The target is a head-tail joining protein from Nitrospirillum, possibly a single domain of it.

Target sequence: MPDVFDVALDALYADPNMACDGVYTPDGGAPVAVRVVWAQPDRDFSSSNGGGVTARATIARIRTSELPAAARGAALVVDGVPYQVDKPTQPGKRRREWHLELSPL

Starting binder, an 87-residue minibinder: SEYEKIVKKAKEQLSYFKGLSPELDPAVIKLEKIFKEDNPKKLEVAEKIIELGLIIIKVVKKGVSLKAPAKTFQKIVLEIIEFMDNN

This is the structural model for those sequences.
Amino acid sequence: MPDVFDVALDALYADPNMACDGVYTPDGGAPVAVRVVWAQPDRDFSSSNGGGVTARATIARIRTSELPAAARGAALVVDGVPYQVDKPTQPGKRRREWHLELSPL
Amino acid sequence: SEYEKIVKKAKEQLSYFKGLSPELDPAVIKLEKIFKEDNPKKLEVAEKIIELGLIIIKVVKKGVSLKAPAKTFQKIVLEIIEFMDNN
């Protein structure tokens, strides 16, 4: 039986105001349709040089129920924009979500 | 504390949703009441924040133009879920 937090999380991910469509493709694997919520990183200062290229810490959130496993080197396409997964983590004791650090492809 | 910061955000955003739709009013009233309680249980506060968040999604789907305040509140819902999962 899903708990109230799972129900809420599912509703938020279904909301087009909060989430968007993505396709996760493991290296050498088949693509998986997922819903993506963009995390808002609050630290802004990128590199010391201010070149701008390194300023984009891009983190995608995906529910574990849609993506049981995630690995560095997979591709994630969100709204037609391709990314590579650099670092997957599952924060929190319940591991409800993946947080995927991304770089542009 | 982290919890108190999240609840403060919810309090600040609540006025955007008062009187906007009959569907929202009961959830807004419940949240206002629990915010006035002395030392309410965190789980009960979280559940009422979530309840309002879910109704906001339904109201926005019906074409009520609240996208920006709704998105702000949905981020608060995500924050309280993460807080409760870690504590």

The site includes a hydrophobic helical face (target Phe5, Ala8, Leu12), a loop (Asp15 to Met18), the stretch from Val37 to Pro41, and a charged patch (Arg61, Arg94, Arg96, Glu97). The binder meets it with helices 3 and 4. All structures and binding effects here are computed estimates, untested by experiment. Each mutant is built on and compared with the template, the best binder so far.

Glu47→Asp/Ile57→Asn/Asp85→Leu likely disfavors complex formation strongly. The mutant has no reliable docked model. In the template, binder Ile57 rests against target Ala11, Leu12 and Asp15, and binder Asp85 forms a salt bridge with target Arg96. Losing hydrophobic surface at one and charge at the other could each be costly.

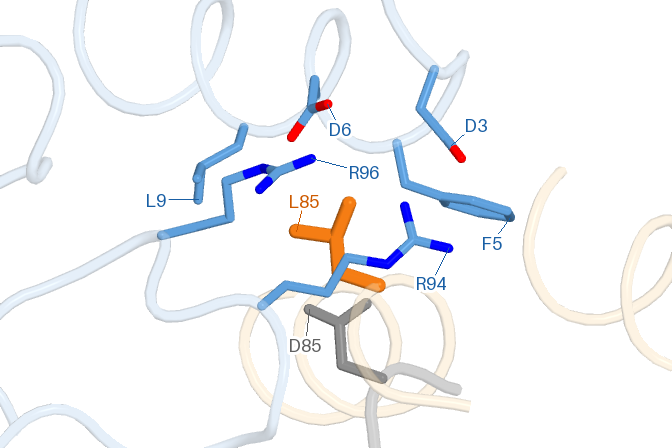
Asp85→Leu near target Arg94 and Arg96, with the old side chain gray, the new one orange and target residues blue. Each close-up shows one of several predicted models, with close polar atoms joined by dashes; a bond that most other predictions lack is treated as absent in the text.

For Lys67→Gln/Gln74→Leu/Lys75→Tyr, the predicted call is enhanced binding. Binder Lys75 only grazed target Met18, whereas the tyrosine lies against Met18, Val37 and Gln40 and hydrogen-bonds to the Trp38 backbone. Binder Leu74 keeps the contacts with target Leu12 and Met18, now with a nonpolar side chain that suits them. Together these plausibly outweigh the loss of binder position 67's hydrogen bond to target Asn17. This mutant becomes the template.

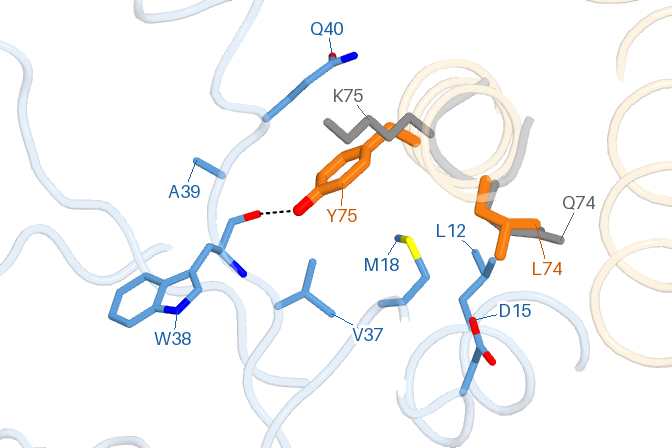
Lys75→Tyr/Gln74→Leu with target Leu12, Met18, Val37 and Trp38.

Where Ile50→Tyr/Leu54→Phe/Asn86→Ser is made, predicted affinity falls sharply. The two rings keep the old contacts with target Phe5 and Ala8 and add Val4 and Val7, while binder position 86 loses a hydrogen bond to the target Gly92 backbone. The added contacts do not explain a loss, though the rings may be too bulky between the helices.

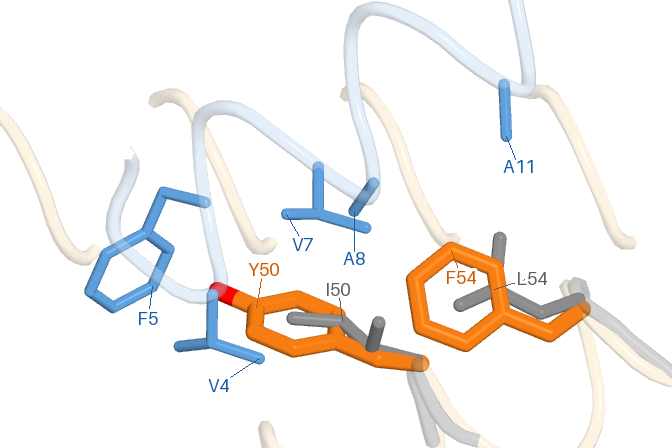
Ile50→Tyr/Leu54→Phe against target Val4, Phe5, Val7 and Ala8.

If you make Lys71→Arg/Glu82→Asp, modeled binding goes up. Binder Lys71 hardly reached the target, but the arginine hydrogen-bonds to the backbones of target Asn17 and Pro41. Its broad guanidinium group suits such bridging and is the likelier source of the gain. Binder Asp82 keeps the salt bridge to target Arg61, though it sits near the like-charged Glu97. Both mutations enter the template.

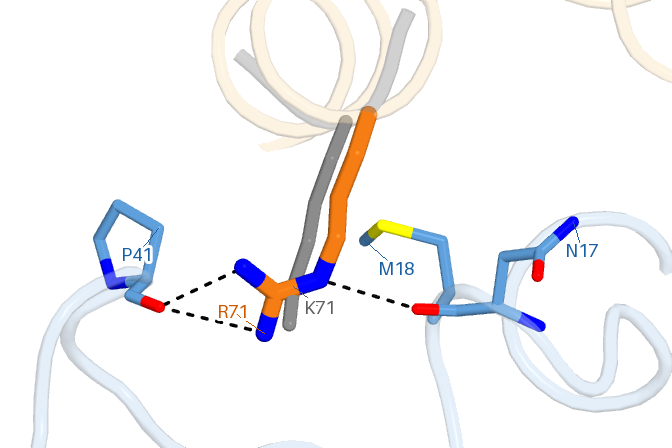
Lys71→Arg with target Asn17, Met18 and Pro41.

Ile50→Asn/Arg71→Leu likely disfavors complex formation. Leucine touches target Asn17 and Met18 but cannot supply arginine's hydrogen bonds, and binder Tyr75 loses its hold on target Val37 and Trp38. Binder Asn50 also puts a polar amide against target Phe5. New contacts around that ring evidently do not compensate.

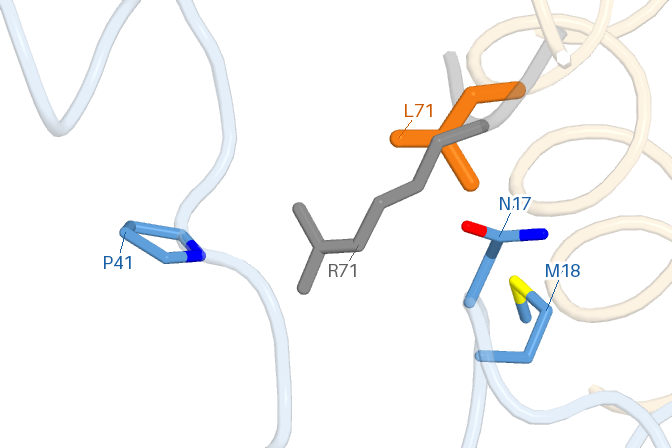
Arg71→Leu beside target Asn17, Met18 and Pro41.

For Leu74→Met/Leu78→Glu, the prediction is greatly reduced binding. No dependable pose emerges. Both binder leucines covered target Leu12, so a carboxylate on that nonpolar surface is the main suspect, even with target Arg61 nearby.

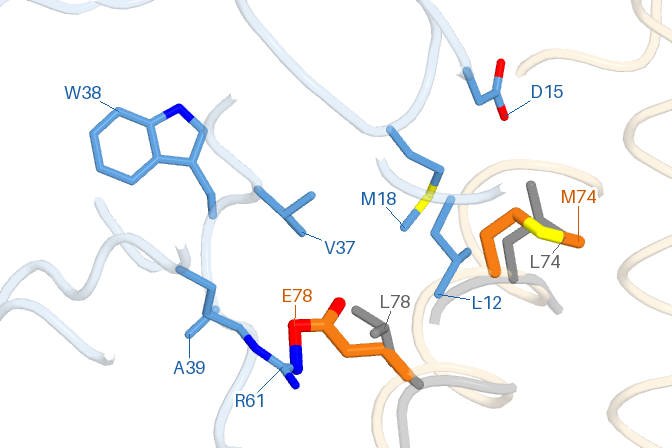
Leu78→Glu/Leu74→Met near target Leu12, Met18 and Arg61.

With Val77→Leu/Met84→Val/Asp85→Gln, computed affinity drops steeply. Binder positions 77 and 84 still touch target Leu12 and Phe5, respectively, but neutral Gln85 gives up the salt bridge to target Arg96. Binder Ile81 also shifts from target Phe5 to Ala8, so altered packing may share the blame.

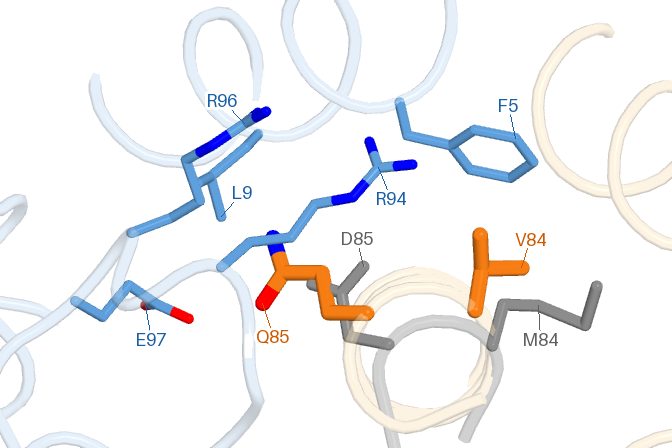
Asp85→Gln/Met84→Val with target Phe5, Arg94 and Arg96.

Make Glu47→Asp/Tyr75→Lys, and predicted binding goes far down. Lysine retains only target Met18, giving up Val37, Gln40, Pro41 and the Trp38 backbone bond. Binder position 47 is peripheral before and after, which points to the missing tyrosine.

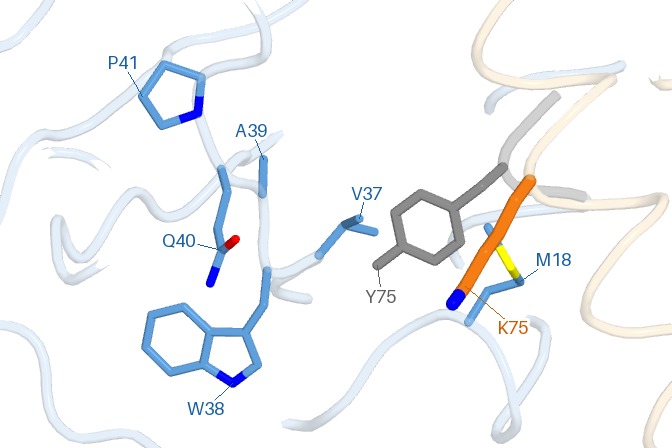
Tyr75→Lys with target Met18, Val37, Trp38 and Pro41.

Tyr75→Met/Asp82→Tyr is expected to strongly disfavor complex formation. Methionine likewise reaches only target Met18, suggesting that hydrophobicity alone cannot replace the ring and hydroxyl. Binder Tyr82 meanwhile trades the salt bridge with target Arg61 for contact with Pro91.

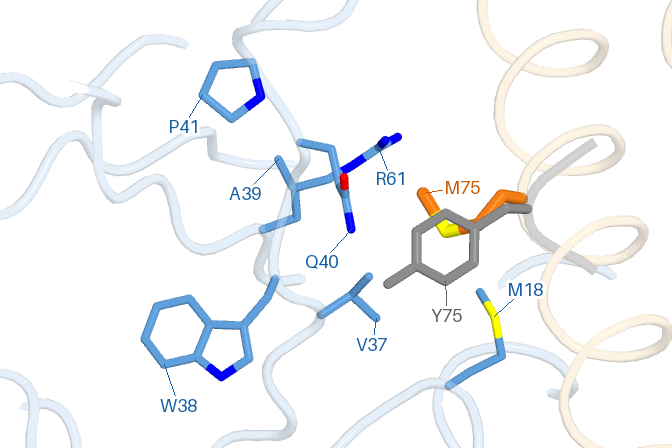
Tyr75→Met with target Met18, Val37, Trp38 and Arg61.

For Ile57→Ser/Tyr75→Thr, the predicted call is much weaker binding. Binder Ser57 gains a hydrogen bond to target Asp15 but leaves Ala11 and Leu12, and the short threonine merely brushes target Met18 and Gln40. The new bond appears to be poor compensation for so much lost packing.

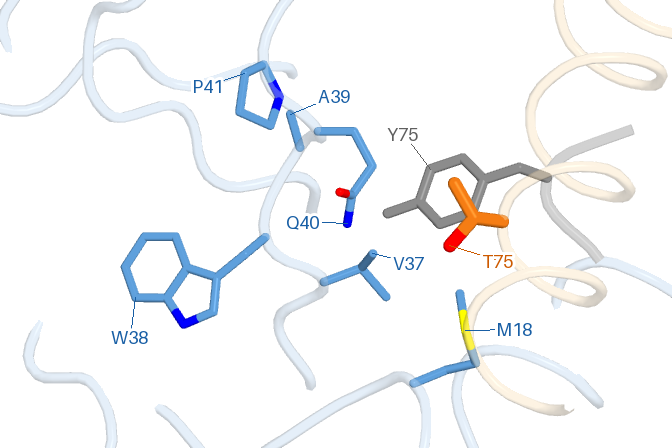
Tyr75→Thr near target Met18, Trp38 and Gln40.

Where Arg71→Trp/Leu74→Val is made, modeled affinity slips a long way. Tryptophan touches target Asn17 but makes neither of arginine's backbone bonds, so bulk seems no substitute. Valine still meets target Leu12 and Met18, perhaps less snugly, and binder Ile57 loses target Ala11.

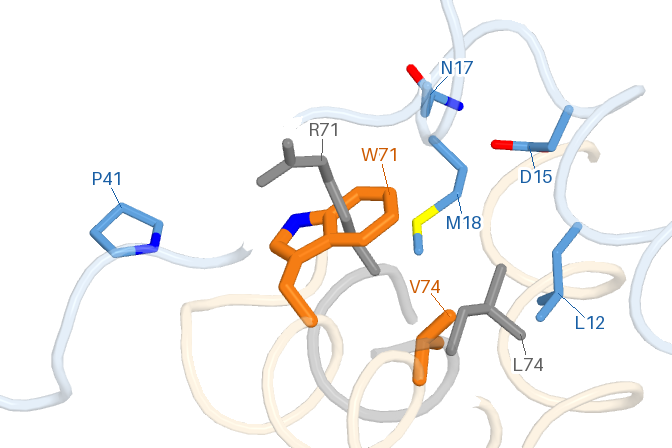
Arg71→Trp/Leu74→Val with target Leu12, Asn17, Met18 and Pro41.

If you make Val64→Ser/Asn86→Ser, predicted binding rises. Binder position 64, in a loop, has no stable target contact either way, and position 86 still only skims the target around Gly92. Nearby binder Gln67, however, now hydrogen-bonds to target Asn17, so the benefit may be indirect, through a resettled loop. This mutant is the new template.

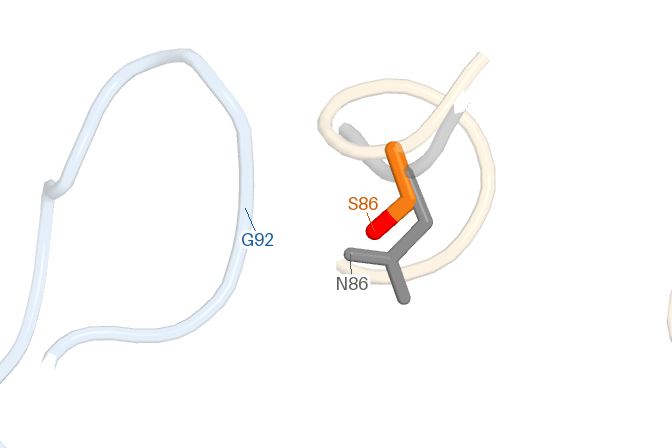
Asn86→Ser beside target Gly92.

Lys62→Phe/Arg71→Ser/Tyr75→Arg likely works against complex formation. Binder Phe62 adds target Asn17 to its Pro16 contact, but Ser71 is too short to bridge Asn17 and Pro41. Binder Arg75 loses target Val37 and Pro41 yet keeps the Trp38 backbone bond, which may explain why this loss is milder than with the earlier tyrosine replacements.

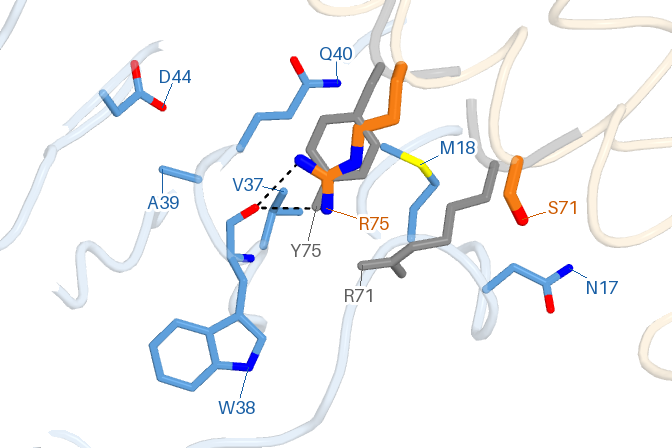
Tyr75→Arg/Arg71→Ser with target Asn17, Met18 and Trp38.

For Ile50→Trp/Leu78→Ile, the prediction is a large reduction in binding. Tryptophan leaves target Phe5 for Val4, and isoleucine no longer reaches target Arg61. Binder Arg71 loses its bond to target Pro41, and binder Tyr75 its contact with target Val37. Shape appears to matter even among hydrophobic residues.

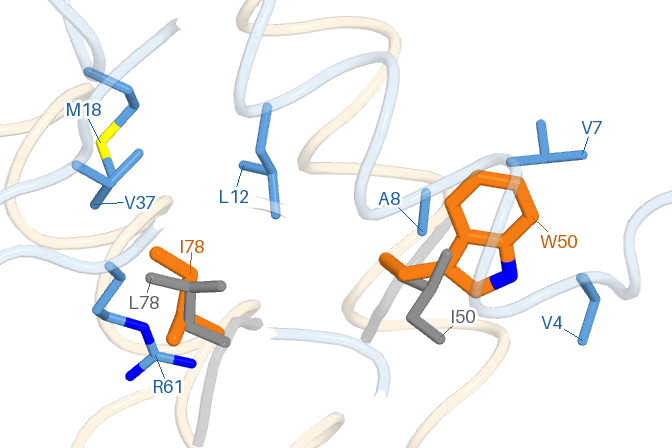
Leu78→Ile/Ile50→Trp with target Val4, Ala8, Leu12 and Arg61.

With Lys62→Tyr/Leu74→Val/Tyr75→Val, expected affinity falls heavily. Binder Val75 scarcely meets target Trp38 and Ala39 and cannot make tyrosine's hydrogen bond, while Val74 keeps its partners. Binder Tyr62 moves from target Pro16 to Asn17, possibly displacing binder Gln67, which loses its bonds there.

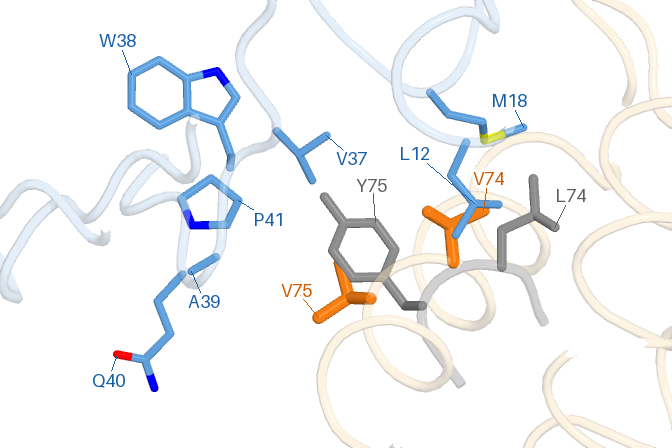
Tyr75→Val/Leu74→Val with target Leu12, Met18, Trp38 and Ala39.

Make Ser86→Gln/Asn87→Arg, and predicted binding stays about the same. These C-terminal binder residues only graze target Lys93 before and after, so their identity probably matters little. The template is unchanged.

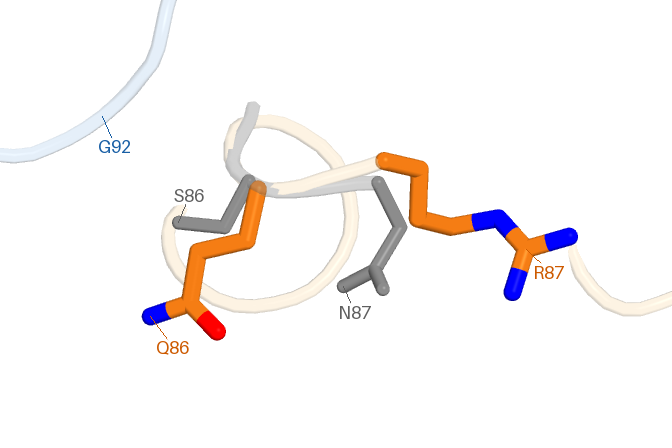
Ser86→Gln/Asn87→Arg near target Gly92.

Lys62→Tyr/Tyr75→Val/Asp82→Trp likely disfavors complex formation by a wide margin. Binder Val75 holds only target Met18, and binder Trp82 exchanges the salt bridge with target Arg61 for contact with Pro91. Binder Tyr62 touches target Pro16 and Asn17, apparently too little to offset these losses.

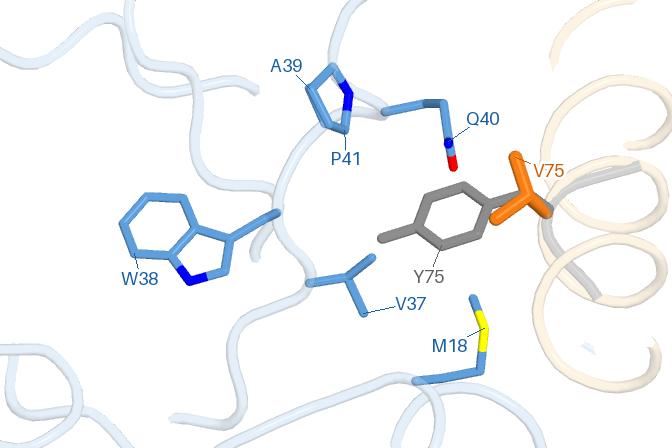
Tyr75→Val with target Met18, Val37, Trp38 and Pro41.

The best design carries Val64→Ser/Lys67→Gln/Lys71→Arg/Gln74→Leu/Lys75→Tyr/Glu82→Asp/Asn86→Ser. It is predicted to bind far better than the starting binder, with a confidently modeled interface.

Final sequence: SEYEKIVKKAKEQLSYFKGLSPELDPAVIKLEKIFKEDNPKKLEVAEKIIELGLIIIKVVKKGSSLQAPARTFLYIVLEIIDFMDSN

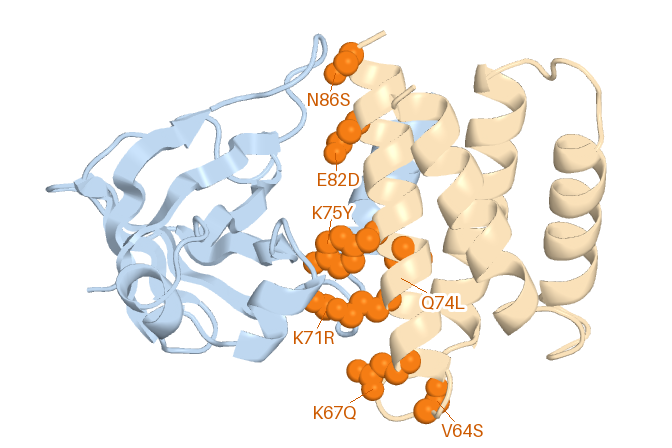
The final complex, with the target pale blue, the binder pale orange and side chains changed from the start as orange spheres.

Because mutations always came in groups, the preferences at individual positions are inferences. The predictions favor an aliphatic core on the binder: Ile50, Ile81 and Met84 against target Phe5, and Ile57, Leu74, Val77 and Leu78 around target Leu12. Beside it, they favor side chains that reach the target's backbone, with binder Tyr75 bonding to Trp38 while covering Met18 and Val37, and binder Arg71 bridging Asn17 and Pro41. Binder Gln67 adds hydrogen bonds to target Asn17. Acidic residues at binder positions 82 and 85 pair with target Arg61 and Arg96.

The same predictions argue against replacing binder Tyr75 or Arg71, removing either acid, shortening Leu74, putting large rings at positions 50 and 54, or placing polar groups at 50, 57 and 78. The binder's last two residues look the most tolerant of change.